The target is the transcription factor Pcc1 from Methanotorris.

Target sequence: MKVRFKMNIPSKEEICESLKVDNTSEGIIIKVNCKQNNMEVYIETHSIGSLKNALDDLFVNYSMGESIVKIARD

Starting antibody Fv, numbered sequentially along each chain: VH: EVQLVESGAEVKKPGASVKVSCKASGYIFDLDFMHWVRQAPGQRLEWMGWILVIINFKKYSQKFQDRVTITRDTSASTAYMELSSLRSEDTAIYYCARLLLFGFISVDDVETDEFAYWGQGTLVTVSS VL: QSALTQPASVSGSPGQSITISCTGTSSDIGGYGDVSWFQQHPGKAPKLMLYDDSKRPSGVSSRFSGSKSGNTASLTISGLQAEDEADYYCSSEASIGEVVFGGGTKLTVL

Backbone model:
């Protein structure tokens, strides 16, 4: 089974840079690229379960980054 | 064949809450971005929020964020939208939809972003 | 947030081509916001006609085409037919992860 996920989501530069990654190991690809207030996410896995785990990790960190940036704004 | 079937029409009083369900079939619900969109009589479509079902991650419209809650039950392949503190201007048809805007998920080279699907709409009437 | 701007109405005769515009900003259409177009007949749910600016889903006539330049997207309907009479909405992603719709265009076929 080959599961591919691609998403473009608006993101502040500092949040995206903290999540930026290009990691490939044992048939799992996780790439996060930052362009012009846009986070490009690409994940390729062998199973839906592995996709869920990768997305959980990414979006937990994304949510923490959003909270930190919001707090620092003032 | 993909279908989104919403719960029946509702009549509510101001100050109440409403919860609309959207049962999905014909695709892998967990792999979905589910949107909620409303349309008041004679008005434009108005986006309320989305949920990335697989991780239960939600984004709400700034207009509705204080009153809307989007949830899902993956075992029932069902998404829910709850709108609280109802007012007369909340009278509208509420749709669940796949809008094909943010991304896609592909399993064995079968892409799921090729088809947008809308529920049939749920009329919510808020009257004093 | 900002609404996308569409003309309130457009009309055409059977067999003609018409174009409906959808204008946004650099925060949506002009940025990375992909444009979708929806057709809505009275009393019905919207139907997707175009996505990713110009792609047609299965079952949508090739008479429907889309383009985008700068902050403006366009839906063109060639060979206009009576059943094309409907409301048409554009949509795009906005910069903060929200979705924005146009105000809608009523197409009349005479």
């Amino acid at each position: 089974m080959k599961v591919r996920f691609k998403m473009n989501i608006p993101s502040k530069e500092e949040i995206c840079e903290s999540l930026k990654v290009d990691n490939t190991s044992e048939g799992i690809i996780i790439k996060v690229n930052c362009k012009q207030n846009n986070m490009e996410v690409y994940i390729e896995t062998h199973s839906i379960g592995s996709l869920k785990n990768a997305l959980d990790d990414l979006f937990v960190n994304y949510s923490m980054g959003e909270s930190i940036v919001k707090i620092a704004r003032d | 064949e993909v279908q989104l079937v919403e719960s029946g029409a509702e009549v509510k009083k101001p100050g109440a809450s409403v919860k609309v369900s959207c049962k999905a079939s014909g695709y892998i619900f967990d792999l979905d971005f589910m949107h909620w969109v409303r349309q008041a009589p004679g008005q434009r479509l108005e986006w309320m929020g989305w949920i990335l079902v697989i991780i239960n991650f939600k984004k709400y419209s700034q207009k509705f964020q204080d009153r809307v809650t989007i949830t899902r039950d993956t075992s029932a392949s069902t998404a829910y939208m709850e709108l609280s503190s109802l007012r007369s201007e909340d009278t509208a048809i509420y749709y669940c939809a796949r809008l094909l805007l943010f991304g896609f998920i592909s399993v064995d080279d079968v892409e799921t972003d090729e088809f947008a699907y809308w529920g049939q709409g749920t009329l919510v009437t808020v009257s004093s | 947030q900002s609404a996308l701007t569409q003309p309130a109405s457009v009309s055409g005769s059977p067999g003609q081509s018409i174009t409906i515009s959808c204008t946004g900003t650099s925060s949506d259409i002009g940025g990375y916001g992909d444009v979708s177009w929806f057709q809505q007949h009275p009393g019905k749910a919207p139907k997707l006609m175009l996505y990713d600016d110009s792609k047609r889903p299965s079952g949508v006539s090739s008479r429907f085409s889309g383009s985008k330049s700068g902050n403006t997207a366009s839906l063109t309907i060639s060979g206009l037919q009576a059943e094309d009479e409907a409301d048409y909405y554009c949509s795009s992603e906005a910069s903060i992860g929200e979705v924005v719709f146009g105000g809608g265009t009523k197409l009349t076929v005479l």

Every structure and every effect on binding described here is computed by a predictive model rather than measured.

## Mutant 1: heavy 57 and 102

Heavy F57L/F102W is predicted to weaken binding relative to the starting design. Heavy Leu57 meets target Phe59 as the phenylalanine did. In CDR-H3, Trp102 keeps the backbone hydrogen bond to target Asn8 and adds packing from Asn8 to Pro10. Heavy Ile105 picks up target Val3, while heavy Phe33 loses target Phe5. These contacts do not clearly explain the decline.

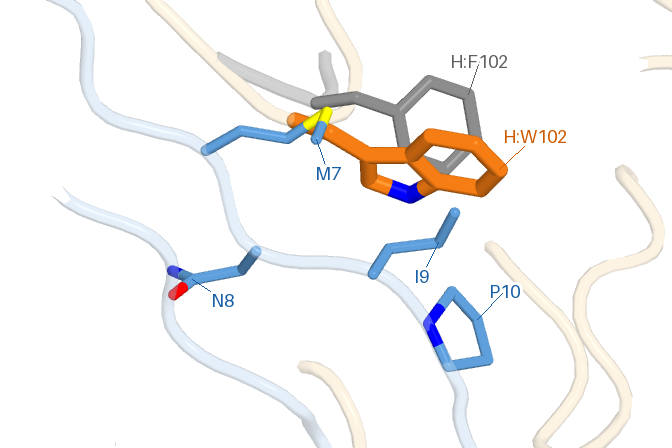
Heavy F102W beside target Met7, Asn8, Ile9 and Pro10, with the old side chain gray, the new one orange and the target's residues blue. Dashes in these pictures mark polar contacts in a single prediction; some don't hold up in repeat predictions, and the text doesn't count them.

## Mutant 2: heavy 50 and 104

Heavy W50R/F104V also scores below the starting design. Heavy Trp50 lay against target Met7 and Ile9, a nonpolar patch poorly suited to arginine, and Arg50 only grazes Asn8. Heavy Val104 trades its hydrogen bond and packing with target Lys6 for contact with Val3. The pose shifts, and heavy Gly103 and Ile105 form new backbone bonds to the target strand as Phe102 loses its own. Either the lost aromatic packing or this altered pairing could be responsible.

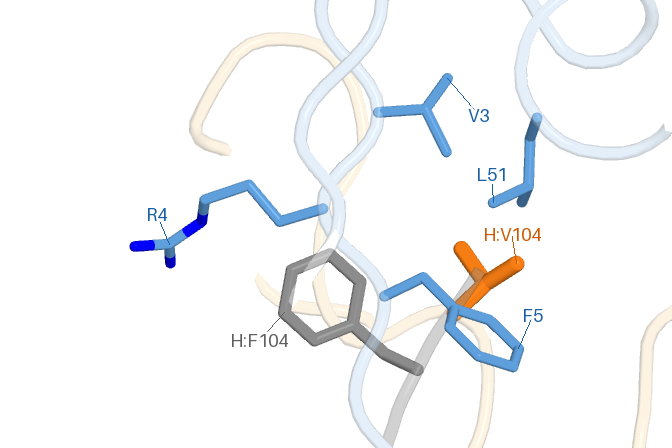
Heavy F104V near target Val3, Arg4, Phe5 and Leu51, with the old binder laid onto the new pose.

## Mutant 3: CDR-H3 and light 95

Heavy F102W/D108Q/D109Q with light S95F is expected to be a weaker binder than the starting design. Heavy Gln109 gives up the aspartate's salt bridge to target Arg4, and Gln108 retains only main-chain bonding to target Lys2. Heavy Trp102 packs on target Ile9 but loses its bond to Asn8. Light Phe95 reaches target Lys12, which apparently cannot offset the lost polar contacts.

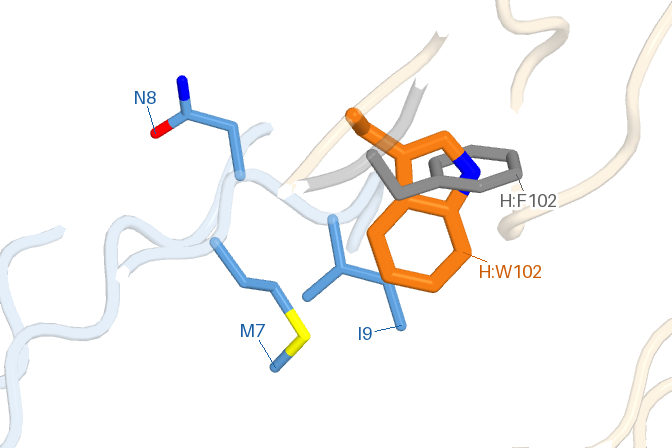
Heavy F102W alongside target Met7, Asn8 and Ile9.

## Mutant 4: heavy 55, 105 and 108, light 96

Heavy I55K/I105L/D108N with light I96P is predicted to impair binding. In a shifted pose, heavy Leu105 extends along target Arg4 to Lys6, heavy Asn108 preserves the bonds to target Lys2, and light Pro96 settles against target Pro10 and Asn38. However, heavy Lys55 keeps only Phe59 of the target helix, dropping Leu55 and Asp56, and heavy Ile54 leaves target Leu51. A looser hold on the helix may outweigh the gains elsewhere.

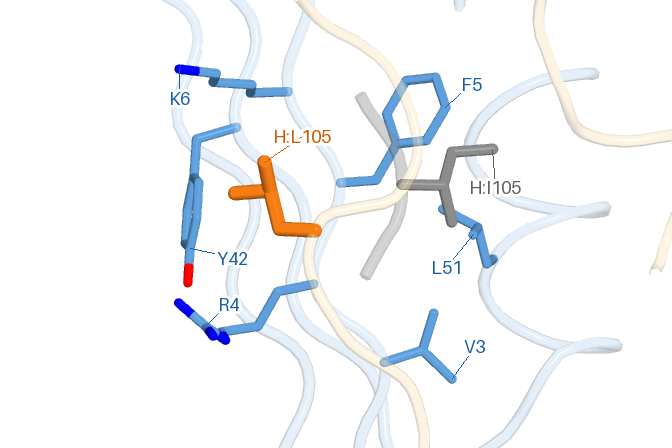
Heavy I105L among target Val3, Arg4, Phe5, Lys6, Tyr42 and Leu51.

## Mutant 5: heavy 33, 54 and 55, light 95

Heavy F33Y/I54S/I55L with light S95T scores below the starting design. Heavy Ile54 covered target Leu51 and Lys52, whereas the small, polar serine finds no lasting partner, a plausible source of the loss. The pose moves, heavy Leu55 keeps target Leu55 and Phe59 but not Asp56, and heavy Tyr33 keeps target Met7 but not Phe5. Light position 95 stays peripheral.

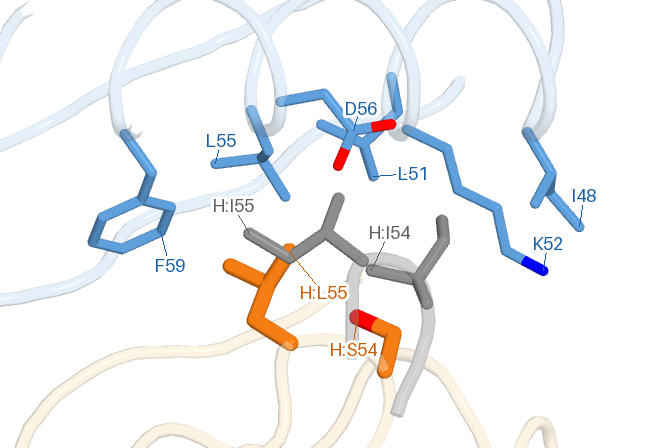
Heavy I54S/I55L facing target Leu51, Lys52, Leu55, Asp56 and Phe59.

## Mutant 6: heavy 55, light 96 and 97

Heavy I55P with light I96N/G97R is predicted to weaken binding. The model cannot place this mutant reliably, so its contacts are unknown. The original light residues only brushed target Pro10, while heavy Ile55 rested on target Leu55, Asp56 and Phe59. Proline would shorten that reach and constrain CDR-H2, though its effect is not isolated.

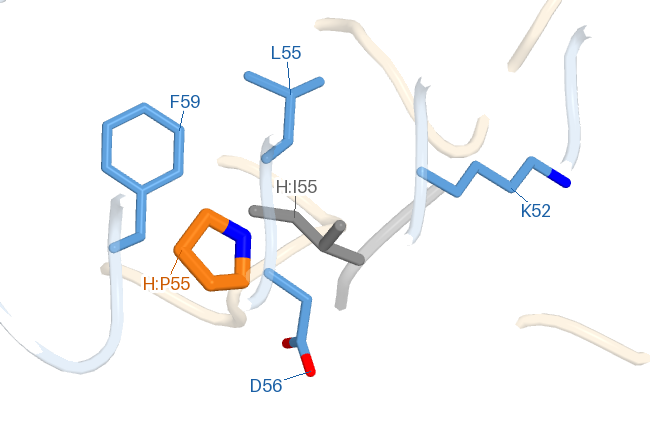
Heavy I55P with target Lys52, Leu55, Asp56 and Phe59.

## Mutant 7: heavy 54 and 116

Heavy I54E/A116G is expected to be a stronger binder than the starting design, and it becomes the running best. Heavy Glu54 leaves target Leu51 to lie along Lys52, Leu55 and Asp56, despite sharing the aspartate's charge. As the pose shifts, heavy Asp30 forms a salt bridge with target Lys52 and heavy Leu31 takes over Leu51, although heavy Phe33 and Ile105 lose target Phe5. The new seating on the helix may explain the gain. Heavy position 116 has no stable contact before or after, but could act through the shape of CDR-H3.

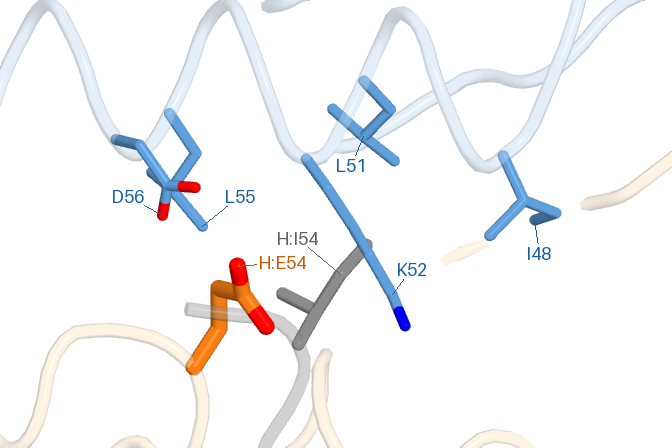
Heavy I54E next to target Ile48, Leu51, Lys52, Leu55 and Asp56.

## Mutant 8: heavy 50, 57, 105 and 109

Heavy W50Y/F57I/I105V/D109K scores far below the running best. Heavy Tyr50 only skims target Ile9 and Pro10, where tryptophan now packed, and heavy Ile57 keeps target Phe59 but loses Ile9 and Tyr62. The shorter heavy Val105 exchanges target Val3 and Leu51 for Phe5. Heavy Lys109 abolishes the salt bridge to target Arg4 and reverses the charge that complemented it. These losses probably compound one another.

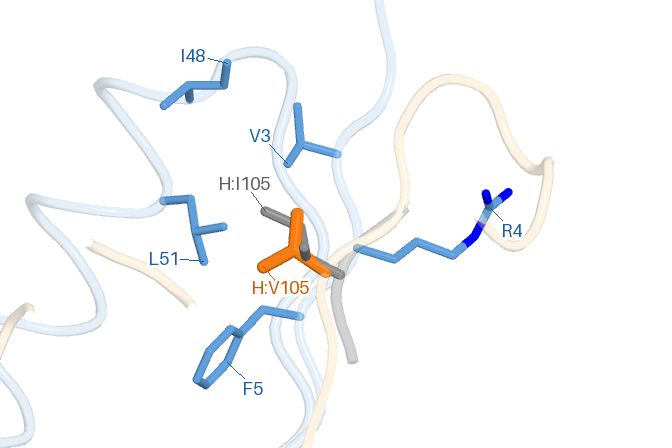
Heavy I105V near target Val3, Arg4, Phe5, Ile48 and Leu51.

## Mutant 9: heavy 54 and 104, light 32 and 96

Heavy E54L/F104Y with light Y32F/I96N is predicted to improve binding, and all its swaps are carried forward. Heavy Leu54 packs on target Leu51 and Lys52 and removes the like charge beside Asp56. Heavy Tyr104 adds a hydrogen bond to target Lys6, and light Phe32 engages target Asn8 and Asn38, where tyrosine had lost touch. Light Asn96 remains marginal. Heavy Leu52 and Ile105 close on target Phe5, and the better nonpolar packing seems to outweigh the loss of heavy Asp30's salt bridge.

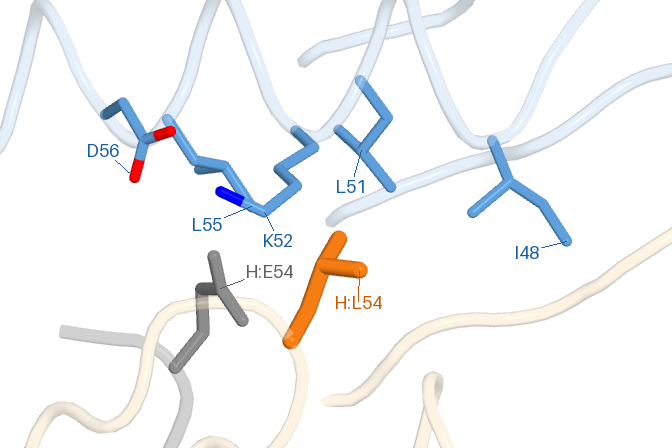
Heavy E54L beside target Ile48, Leu51, Lys52, Leu55 and Asp56.

## Mutant 10: heavy 110, light 34

Heavy V110E with light D34E leaves predicted binding essentially unchanged, and the running best stands. Neither position holds a steady contact with the target, before or after. The added hydrogen bond from heavy Tyr104 to target Lys6 disappears without evident cost, suggesting that it contributes little.

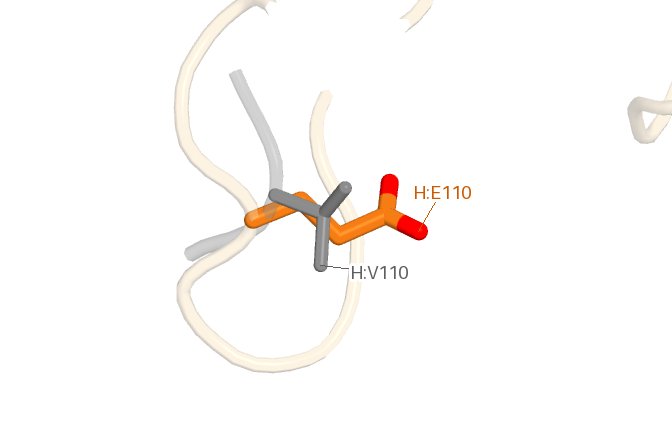
Heavy V110E, with no target residue close enough to be drawn.

## Mutant 11: heavy 52 and 105

Heavy L52F/I105E is expected to be a much weaker binder than the running best. Heavy Phe52 keeps target Phe5 and also reaches Leu55. Heavy Ile105, however, had bridged target Phe5 on the strand and Leu51 on the helix, and the glutamate merely brushes Arg4. Putting a charge at this hydrophobic junction is the likelier cause, although the bulkier heavy Phe52 may contribute.

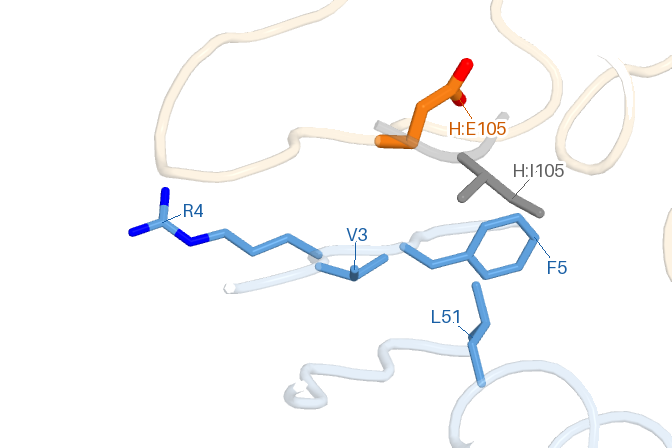
Heavy I105E with target Val3, Arg4, Phe5 and Leu51.

## Mutant 12: heavy 54, 106 and 107

Heavy L54S/S106N/V107F scores far below the running best. No dependable pose emerges. Heavy Leu54 had covered target Leu51 and Lys52, heavy Ser106 had paired with the backbone of target Arg4, and heavy Val107 had made little contact. Serine at heavy 54 may again be too short for the helix, but the CDR-H3 swaps could equally disturb strand pairing.

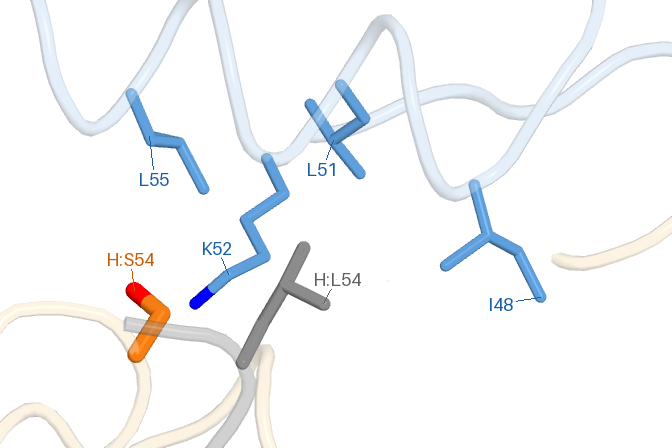
Heavy L54S opposite target Ile48, Leu51, Lys52 and Leu55.

## Mutant 13: heavy 55 and 109, light 32

Heavy I55M/D109S with light F32L is predicted to impair binding. Heavy Met55 keeps target Leu55 but turns from Phe59 toward Lys52 and Asp56. Heavy Ser109 cannot form the salt bridge with target Arg4, light Leu32 retains target Asn38 but not Asn8, and heavy Leu52 loses target Phe5. Each swap surrenders a contact, so any could contribute.

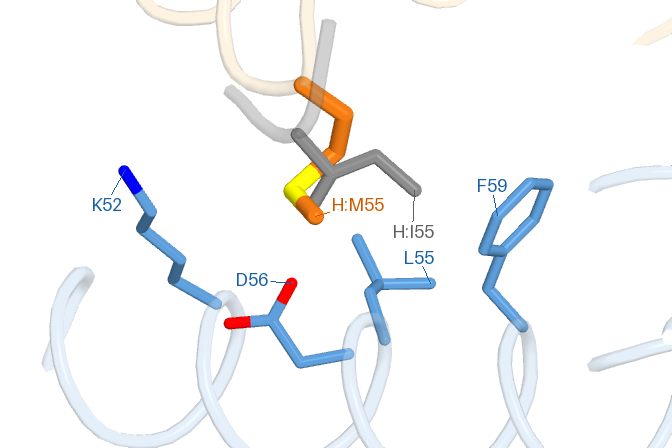
Heavy I55M near target Lys52, Leu55, Asp56 and Phe59.

## Mutant 14: heavy 31, 109 and 111

Heavy L31K/D109E/E111Y is expected to be a weaker binder than the running best. Heavy Glu109 preserves the salt bridge to target Arg4, and heavy position 111 stays clear of the target. The most visible loss is in CDR-H1, where Lys31 abandons the leucine's packing on target Ile48. Heavy Leu54 and Val107 now touch that isoleucine, apparently without making up the difference.

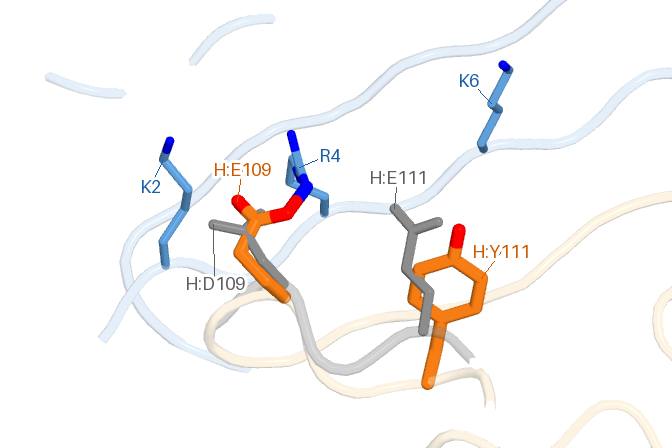
Heavy D109E/E111Y with target Lys2, Arg4 and Lys6.

## Mutant 15: heavy 57, light 34 and 53

Heavy F57K with light D34E/D53V is predicted to strengthen binding and becomes the running best. Heavy Lys57 loses target Tyr62 but still packs on Phe59, presumably through its aliphatic stem. Light Glu34 grazes target Asn8, and light Val53 stays out of contact. Elsewhere, heavy Leu31, Trp50 and Phe102 gain packing on target Val3, Met7 and Asn8, respectively. The benefit may come from this closer fit along the strand, but no single swap can be credited.

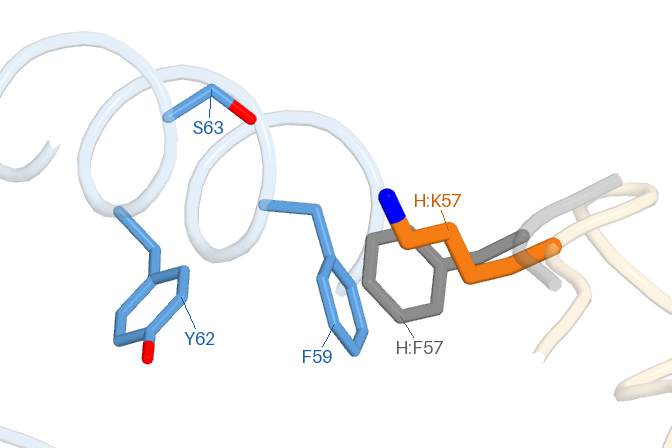
Heavy F57K beside target Phe59, Tyr62 and Ser63.

## Mutant 16: heavy 31, 54, 107 and 108

Heavy L31D/L54M/V107Y/D108Q scores far below the running best. Its position on the target is too uncertain to yield contacts. Aspartate is a poor chemical match for target Val3 and Ile48, which heavy Leu31 covered. The swaps also alter heavy Leu54, which sat on the target helix, and heavy Asp108, which bonded to target Lys2, so the cause remains open.

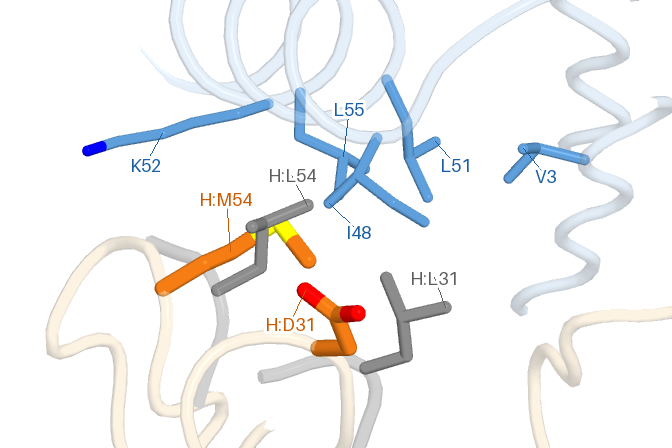
Heavy L31D/L54M with target Val3, Ile48, Leu51, Lys52 and Leu55.

## Mutant 17: heavy 31 and 52

Heavy L31M/L52Y is predicted to weaken binding greatly. Heavy Met31 moves from target Val3 and Ile48 to Leu51, Lys52 and Leu55, and heavy Tyr52 from target Phe5 to Met7 and Phe59. Salt bridges appear between heavy Lys57 and target Glu66 and between light Asp52 and target Lys6. Yet heavy Trp50, Leu54 and Ile55 lose target Met7, Leu51 and Leu55, respectively, suggesting that the new side chains displace better-fitting neighbours.

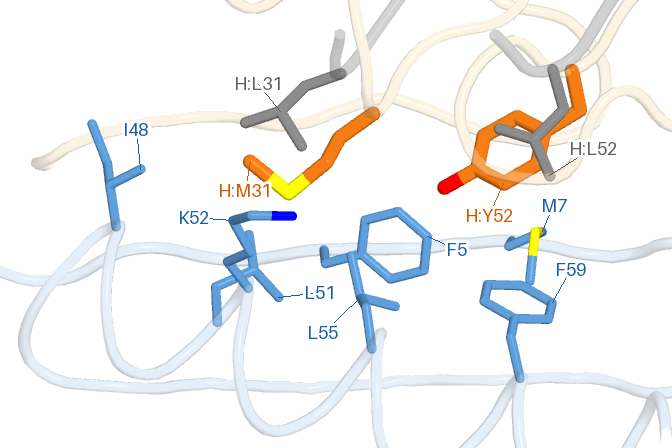
Heavy L31M/L52Y near target Phe5, Met7, Ile48, Leu51, Leu55 and Phe59, with the old binder laid onto the new pose.

## What Pcc1 asks of a binder

The best design overall is mutant 15, which carries heavy I54L/F57K/F104Y/A116G and light Y32F/D34E/D53V/I96N. It is expected to be a much stronger binder than the starting design, and its interface is modelled with confidence.

Final sequence: VH: EVQLVESGAEVKKPGASVKVSCKASGYIFDLDFMHWVRQAPGQRLEWMGWILVLINKKKYSQKFQDRVTITRDTSASTAYMELSSLRSEDTAIYYCARLLLFGYISVDDVETDEFGYWGQGTLVTVSS VL: QSALTQPASVSGSPGQSITISCTGTSSDIGGFGEVSWFQQHPGKAPKLMLYDVSKRPSGVSSRFSGSKSGNTASLTISGLQAEDEADYYCSSEASNGEVVFGGGTKLTVL

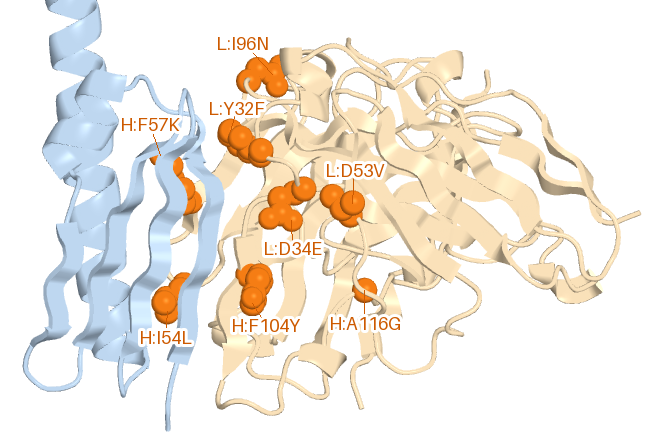
The final complex, with the target pale blue, the binder pale orange and the side chains that differ from the start as orange spheres.

The predictions favor a CDR-H3 that pairs with the target's first strand, with heavy Phe102, Tyr104, Ser106 and Asp108 bonding to the backbone of target Asn8, Lys6, Arg4 and Lys2. An acidic side chain at heavy 109 complements target Arg4. On the light chain, Phe32 packs against target Asn8, Pro10 and Asn38, and Glu93 hydrogen-bonds to Asn8.

They also favor nonpolar cover for the face between strand and helix. Aliphatic residues suit heavy 31 (on target Val3 and Ile48), 52 (Phe5), 54 (Leu51 and Lys52), 55 (Leu55 and Phe59) and 105 (Phe5 and Leu51), while aromatic heavy Phe33 and Trp50 meet target Met7. Charge is tolerated at heavy 57 and, with a shifted pose, at heavy 54.

Because the swaps came in groups, the cautions are inferences. The predictions weigh against charge at heavy 31, 50 or 105, serine at heavy 54, aromatic bulk at heavy 52, replacing heavy Ile55 and removing the acid at heavy 109. New peripheral contacts do not appear to repay a loss of this central packing.